# Tuning a minibinder against a bacterial VapC toxin

The target was a VapC family toxin from a bacterial type II toxin-antitoxin system: MAAVRVTAALLDTQPLLWALADDPRLPAAIAERIRAEPEGYGVSDVCLWEIAIKRSIGKLRVPDDLPRAIAEIGFSQVAITRHQVWAVGNMPLHHRDPFDRLLVAQAMDLDLPVVSSDRALADYDIAVVWEQLDQCGPSPHRHA

The starting design was a 72-residue minibinder: RRPSASSYFGEIEIEIDDDDDDAEEYLLIARAFLRQIEENSGDGDDGFVRFLAAIMAREALEAYLEAREERQ

In silico complex, binder last:
Amino acid sequence: MAAVRVTAALLDTQPLLWALADDPRLPAAIAERIRAEPEGYGVSDVCLWEIAIKRSIGKLRVPDDLPRAIAEIGFSQVAITRHQVWAVGNMPLHHRDPFDRLLVAQAMDLDLPVVSSDRALADYDIAVVWEQLDQCGPSPHRHA
Amino acid sequence: RRPSASSYFGEIEIEIDDDDDDAEEYLLIARAFLRQIEENSGDGDDGFVRFLAAIMAREALEAYLEAREERQ
Repeated sequence: MAAVRVTAALLDTQPLLWALADDPRLPAAIAERIRAEPEGYGVSDVCLWEIAIKRSIGKLRVPDDLPRAIAEIGFSQVAITRHQVWAVGNMPLHHRDPFDRLLVAQAMDLDLPVVSSDRALADYDIAVVWEQLDQCGPSPHRHA
Repeated sequence: RRPSASSYFGEIEIEIDDDDDDAEEYLLIARAFLRQIEENSGDGDDGFVRFLAAIMAREALEAYLEAREERQ
């Protein structure tokens, strides 16, 4: 249900954090689109879990109320399903980061592009958006 | 004037302590997922959280082993 509102893309964790911090490492065109219509961008439970885990091991510091802030900004919240988790084990080993792999599995299941600086994610059958202004990158046309 | 909650953007302080994708980080991540499995194994625990954490712990351990092999 939450994914029904996503019209543009899922956010990878790093772009999400850069958007929230107004960090110039996020391309300005993408930052502008996110700020103009945050509900078109999905924030997955995968990203929230990555943030929580990395906080717990001392690799990331964020405010305690970050999940509330994400909701109040108006991002679409995207839940993880058992089907998506199960699919991770069947994915080819193009990328080893477990959070990225689960996010990609989710993007494939939902037929959504991903905003990410990591072009290696395009080795899966998903579109990766980074410097694009008004289009998803090349999307796999037959994903069923 | 801005129709969105634009006052939140740029006011959220975020600090990333390490930018390296090394084997030690993957091991710490795997251990964190294992702790979540333990914390969710009592009465009334969320079976989905345990399932997800188990899969992610396995994924992180595989990432750790792969990263470690590259150092040898």

The binder's long N-terminal loop ran across target Leu20, Ile73 and the Lys59 to Pro63 stretch. Its two helices covered a hydrophobic surface around target Trp49, Ile53, Val85 and Phe99, bordered by arginines.

All structures and binding effects here were computed, and none was tested experimentally. Each variant was compared with its parent, the best design up to that point.

## The second helix and the long loop

Mutating glutamate 59 to glutamine, in the binder's second helix, neither helped nor hurt predicted binding. The glutamate had touched target Val88 and Pro98 and formed a salt bridge with Arg101. Neutral glutamine kept only the Pro98 contact, suggesting that the bridge contributed little.

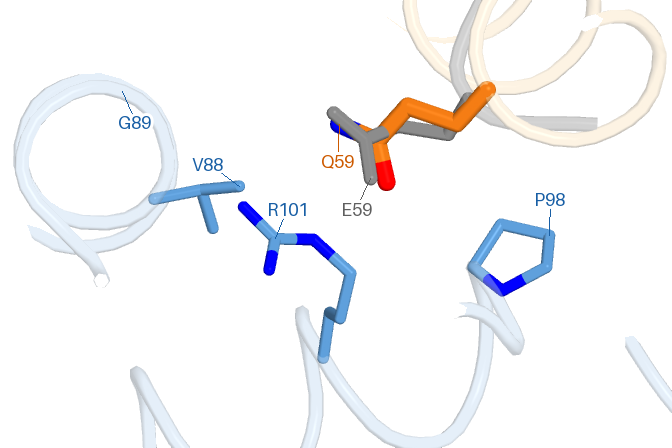
Glutamate 59 to glutamine near target Val88, Pro98 and Arg101, with the old side chain gray, the new one orange and target residues blue. The close-ups each come from a single predicted structure, whose polar contacts are dashed; a bond that most other predictions lack is treated as absent in the text.

For isoleucine 16 to tyrosine, in the binder's loop, the computed verdict was an equivalent binder. Isoleucine had rested against target Leu60, whereas the larger ring only grazed Lys54. The Leu60 contact appeared dispensable.

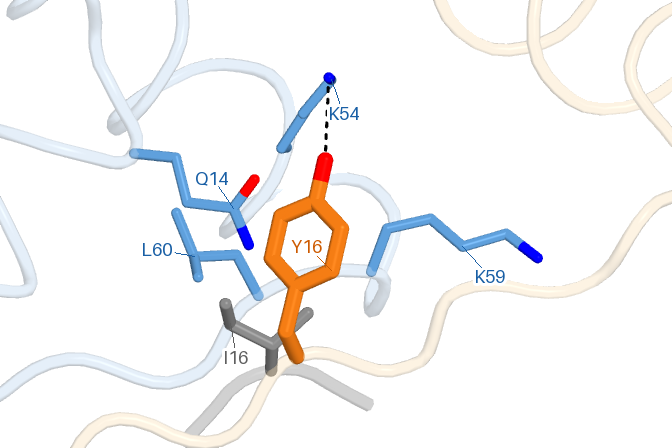
Isoleucine 16 to tyrosine near target Lys54, Lys59 and Leu60.

The variant combining alanine 5 to methionine with glutamate 15 to lysine was predicted to engage the target about as strongly as the parent. The longer Met5 kept target Ile73 and also reached Ala19 and Leu20. Binder Lys15 retained the backbone hydrogen bond with target Arg61, but replaced a salt bridge with neighboring positive charges.

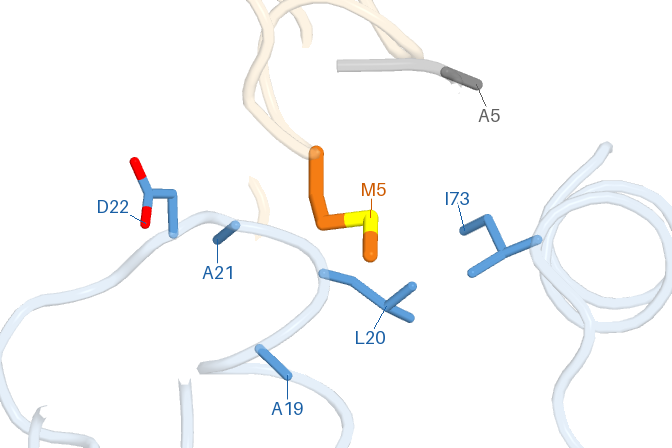
Alanine 5 to methionine near target Ala19, Leu20 and Ile73, with the old binder laid onto the new pose.

Alone, glutamate 15 to lysine was neutral for predicted binding. The residue lost its salt bridge and backbone hydrogen bond with target Arg61 and merely brushed Lys59 through Arg61. This argued against the lysine having masked a real gain from Met5.

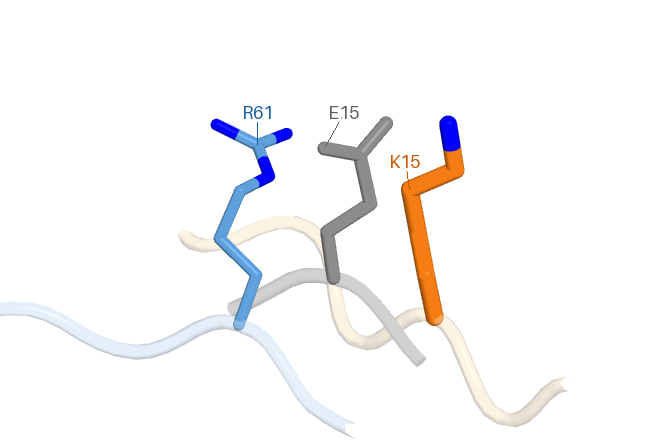
Glutamate 15 to lysine beside target Arg61.

## Around the target's Trp49 and Lys59

The variant pairing aspartate 17 to asparagine with leucine 52 to alanine probably bound far more strongly, according to the model. In the binder's loop, Asn17 kept the aspartate's packing and backbone hydrogen bond with target Lys59. In the second helix, Ala52 still touched target Trp49 and Val85 but no longer reached Ile80.

Elsewhere, binder Met56 gained contact with target Trp49 and binder Gln36 with target Ile53, while binder Asp22 replaced Asp21 in a salt bridge to target Arg96. The smaller alanine may have let the helices settle closer, and asparagine may have eased repulsion in a very acidic loop. Neither mutation was tried alone, so the credit could not be divided. Both were carried forward in the new parent.

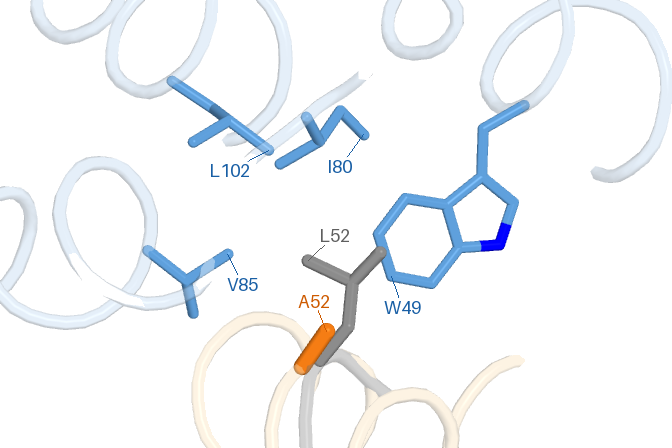
Leucine 52 to alanine among target Trp49, Ile80, Val85 and Leu102.

The variant changing glutamate 59 to isoleucine showed essentially unchanged predicted binding. Isoleucine preserved the contacts with target Val88 and Pro98 but could not pair with Arg101. As with glutamine, the charge seemed optional.

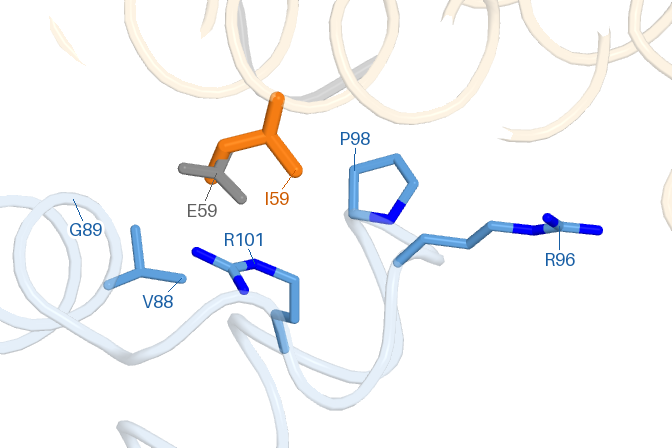
Glutamate 59 to isoleucine near target Val88, Pro98 and Arg101.

Changing methionine 56 to leucine, also in the second helix, hurt predicted binding. Methionine had touched target Trp49, Pro98, Phe99 and Leu102, and leucine kept all but Phe99. A flexible, unbranched chain probably reached across this hydrophobic pocket better than a shorter, branched one.

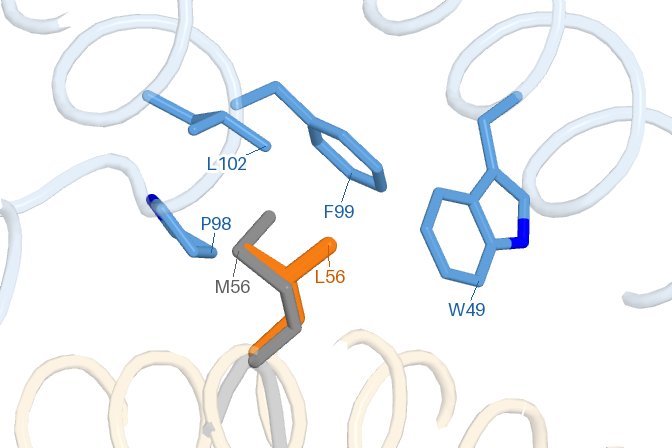
Methionine 56 to leucine among target Trp49, Pro98, Phe99 and Leu102.

## The loop and the start of the first helix

For proline 3 to tyrosine together with isoleucine 16 to valine, the modeled verdict was a binder on a par with its parent. Neither residue at binder position 3 held onto the target. The shorter Val16 gave up packing against target Leu60 and only skimmed it and Lys59, again at no evident cost.

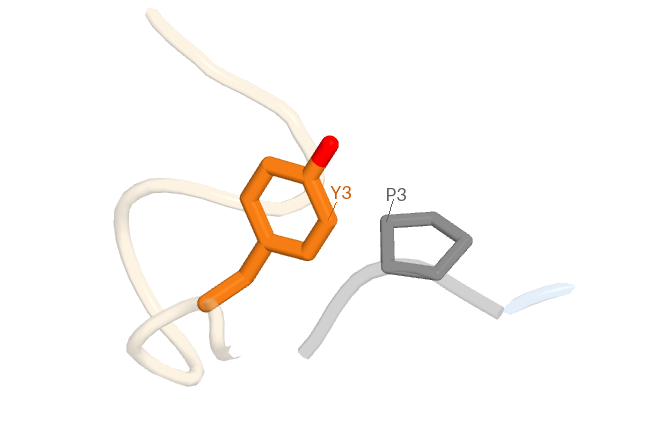
Proline 3 to tyrosine, with the old binder laid onto the new pose and no target residue close enough to draw.

The variant changing aspartate 20 to isoleucine was predicted to engage the target more strongly than the parent. The aspartate had made no lasting contact, but isoleucine lay against target Lys59. That lysine also gained a salt bridge with binder Glu25 and a further hydrogen bond with the backbone of binder Asn17.

Lysine has a hydrocarbon stem beneath its charged tip, so a hydrophobic neighbor may have steadied it for these polar partners. This variant became the parent, carrying Asn17, Ile20 and Ala52.

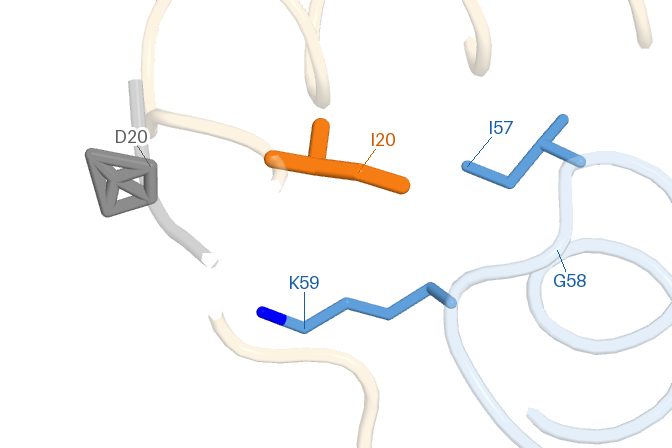
Aspartate 20 to isoleucine near target Ile57, Gly58 and Lys59, with the old binder laid onto the new pose.

Together, isoleucine 12 to arginine and glutamate 13 to glycine were neutral for computed binding. Binder Ile12 had nestled against target Leu20, Pro63 and Leu66. Arginine kept Pro63 and formed a salt bridge with target Asp65, while position 13 stayed peripheral. Binder Phe9 picked up Pro63 and Leu66, perhaps compensating, though it left Ala19, Arg35 and Ile73.

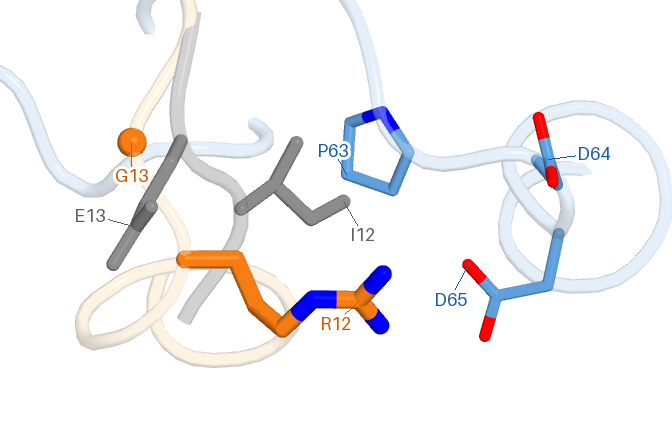
Isoleucine 12 to arginine and glutamate 13 to glycine near target Pro63, Asp64 and Asp65, with the old binder laid onto the new pose.

By the model's estimate, the variant changing aspartate 22 to glutamate probably bound as strongly as the parent. Both acids, at the start of the binder's first helix, paired with target Arg96. The flexible arginine apparently accommodated either length.

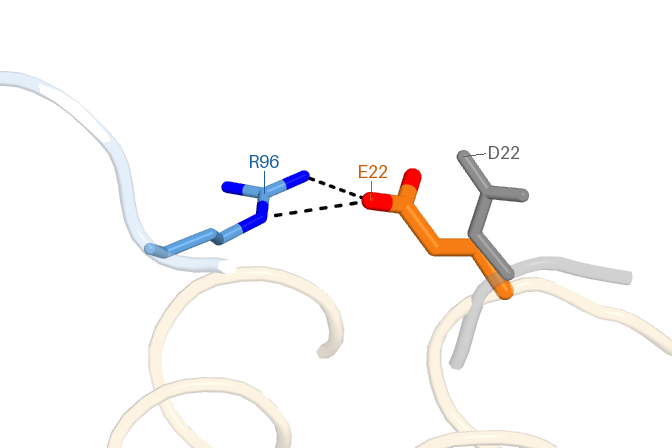
Aspartate 22 to glutamate beside target Arg96.

The variant with proline 3 to tyrosine and alanine 5 to serine showed similar predicted binding. Binder position 3 remained free, and serine lost the alanine's faint contact with target Ile73. The backbone hydrogen bond between binder Gly10 and target Leu20 also disappeared without a clear penalty.

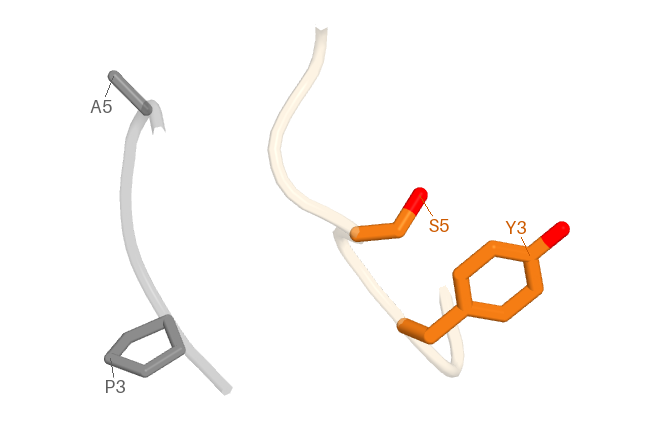
Proline 3 to tyrosine and alanine 5 to serine, with the old binder laid onto the new pose and no target residue close enough to draw.

Combining alanine 5 to serine with isoleucine 12 to arginine neither helped nor hurt modeled binding. Neither new residue made a stable contact, so the isoleucine's packing was lost with no salt bridge in return. Binder Phe9 again moved onto target Pro63 and Leu66, suggesting that this loop could lie in several comparable ways.

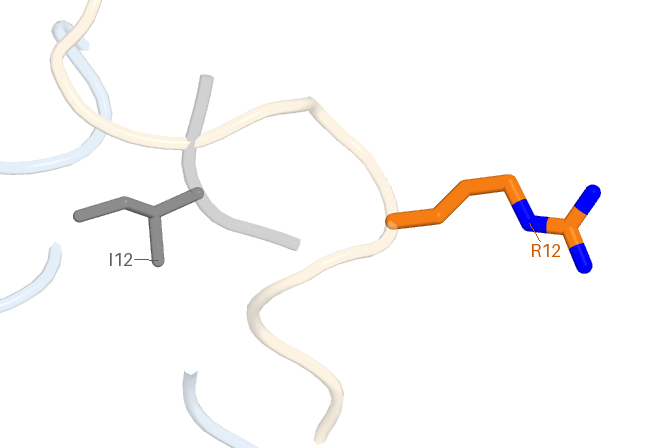
Isoleucine 12 to arginine, with the old binder laid onto the new pose and no target residue close enough to draw.

For proline 3 to tyrosine alone, the prediction was again an equivalent binder. Proline had stayed clear of the target, and tyrosine only brushed the target's Asp22. A large ring apparently had little to grip this near the binder's N-terminus.

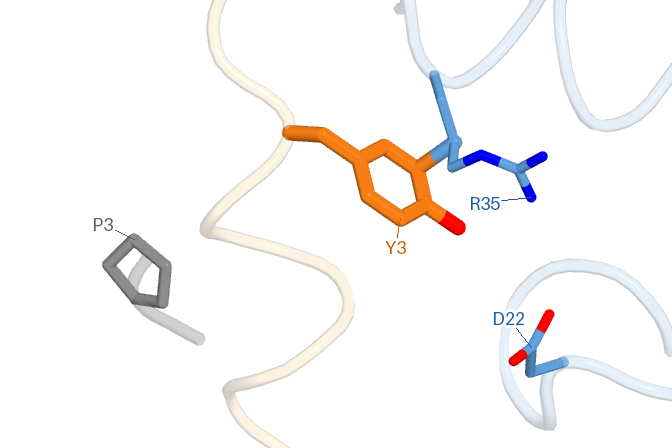
Proline 3 to tyrosine near target Asp22 and Arg35, with the old binder laid onto the new pose.

## The hydrophobic faces of the helices

The variant changing phenylalanine 33 to alanine was predicted to engage the target less strongly than the parent. From the binder's first helix, the ring had contacted target Trp49, Ile53 and Phe99. Alanine reached none of them and probably left a cavity. The hydrogen bond from binder Tyr26 to target Asp97 and the salt bridge from binder Asp46 to target Arg82 were also lost.

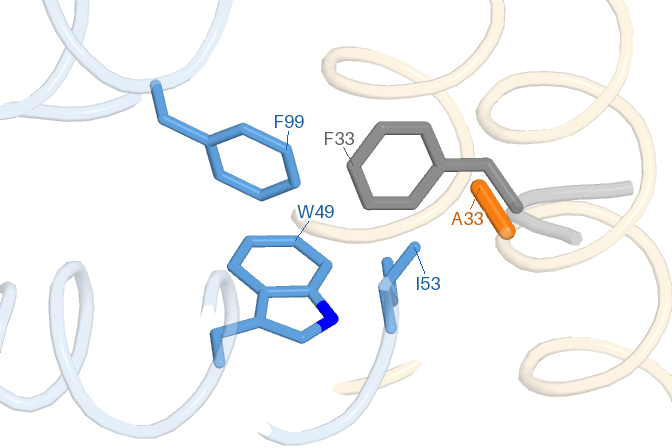
Phenylalanine 33 to alanine near target Trp49, Ile53 and Phe99.

Phenylalanine 33 to tryptophan was unfavorable for predicted binding. Tryptophan touched the same target residues as phenylalanine, so its own contacts did not explain the decline. However, binder Tyr26 again lost its bond to target Asp97, and binder Ile29 left target Ile57. The bulkier ring may have displaced the helix. With alanine also faring worse, the pocket appeared to suit phenylalanine's size.

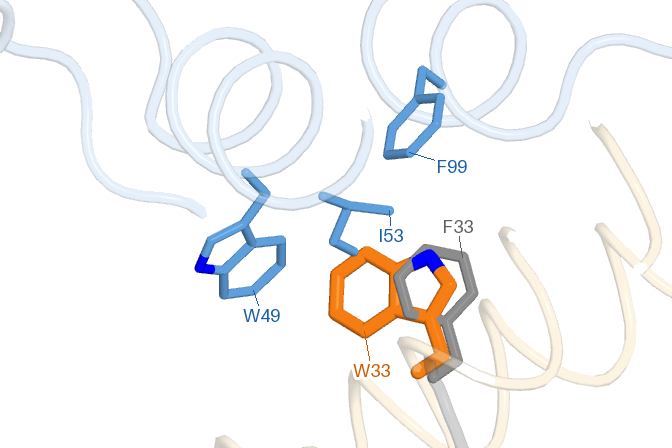
Phenylalanine 33 to tryptophan near target Trp49, Ile53 and Phe99.

In the model, the variant changing isoleucine 55 to valine probably bound about as strongly as the parent. This second-helix residue kept its contact with target Val85 and added Val88, while binder Ile29 lost target Ile57. Either branched hydrophobic side chain seemed adequate.

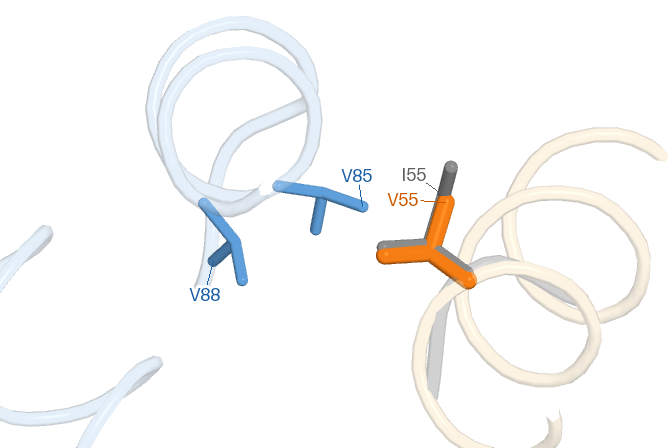
Isoleucine 55 to valine near target Val85 and Val88.

## What the target wants from a binder

The best design carried aspartate 17 to asparagine, aspartate 20 to isoleucine and leucine 52 to alanine. It had a confidently modeled interface and far better predicted binding than the start: RRPSASSYFGEIEIEINDDIDDAEEYLLIARAFLRQIEENSGDGDDGFVRFAAAIMAREALEAYLEAREERQ

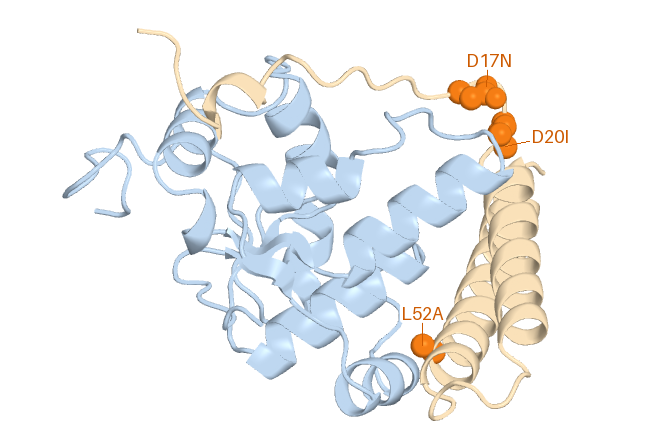
The final complex, with the target pale blue, the binder pale orange and side chains that differ from the start as orange spheres.

The predictions favored closely fitted hydrophobic side chains around target Trp49 and Phe99: a phenyl ring at binder position 33 and a long, flexible methionine at 56. They also favored a hydrophobic residue at binder position 20 against target Lys59, and a small alanine at 52 together with a neutral asparagine at 17. Binder Tyr26, Ile29, Phe48 and Phe51 made broad contacts too, but were never mutated.

The salt bridges from binder positions 15 and 59 appeared optional, and the mutations tried between positions 3 and 16 made little predicted difference. The changes to avoid, on these predictions, were shrinking or enlarging binder Phe33 and replacing binder Met56 with the shorter, branched leucine.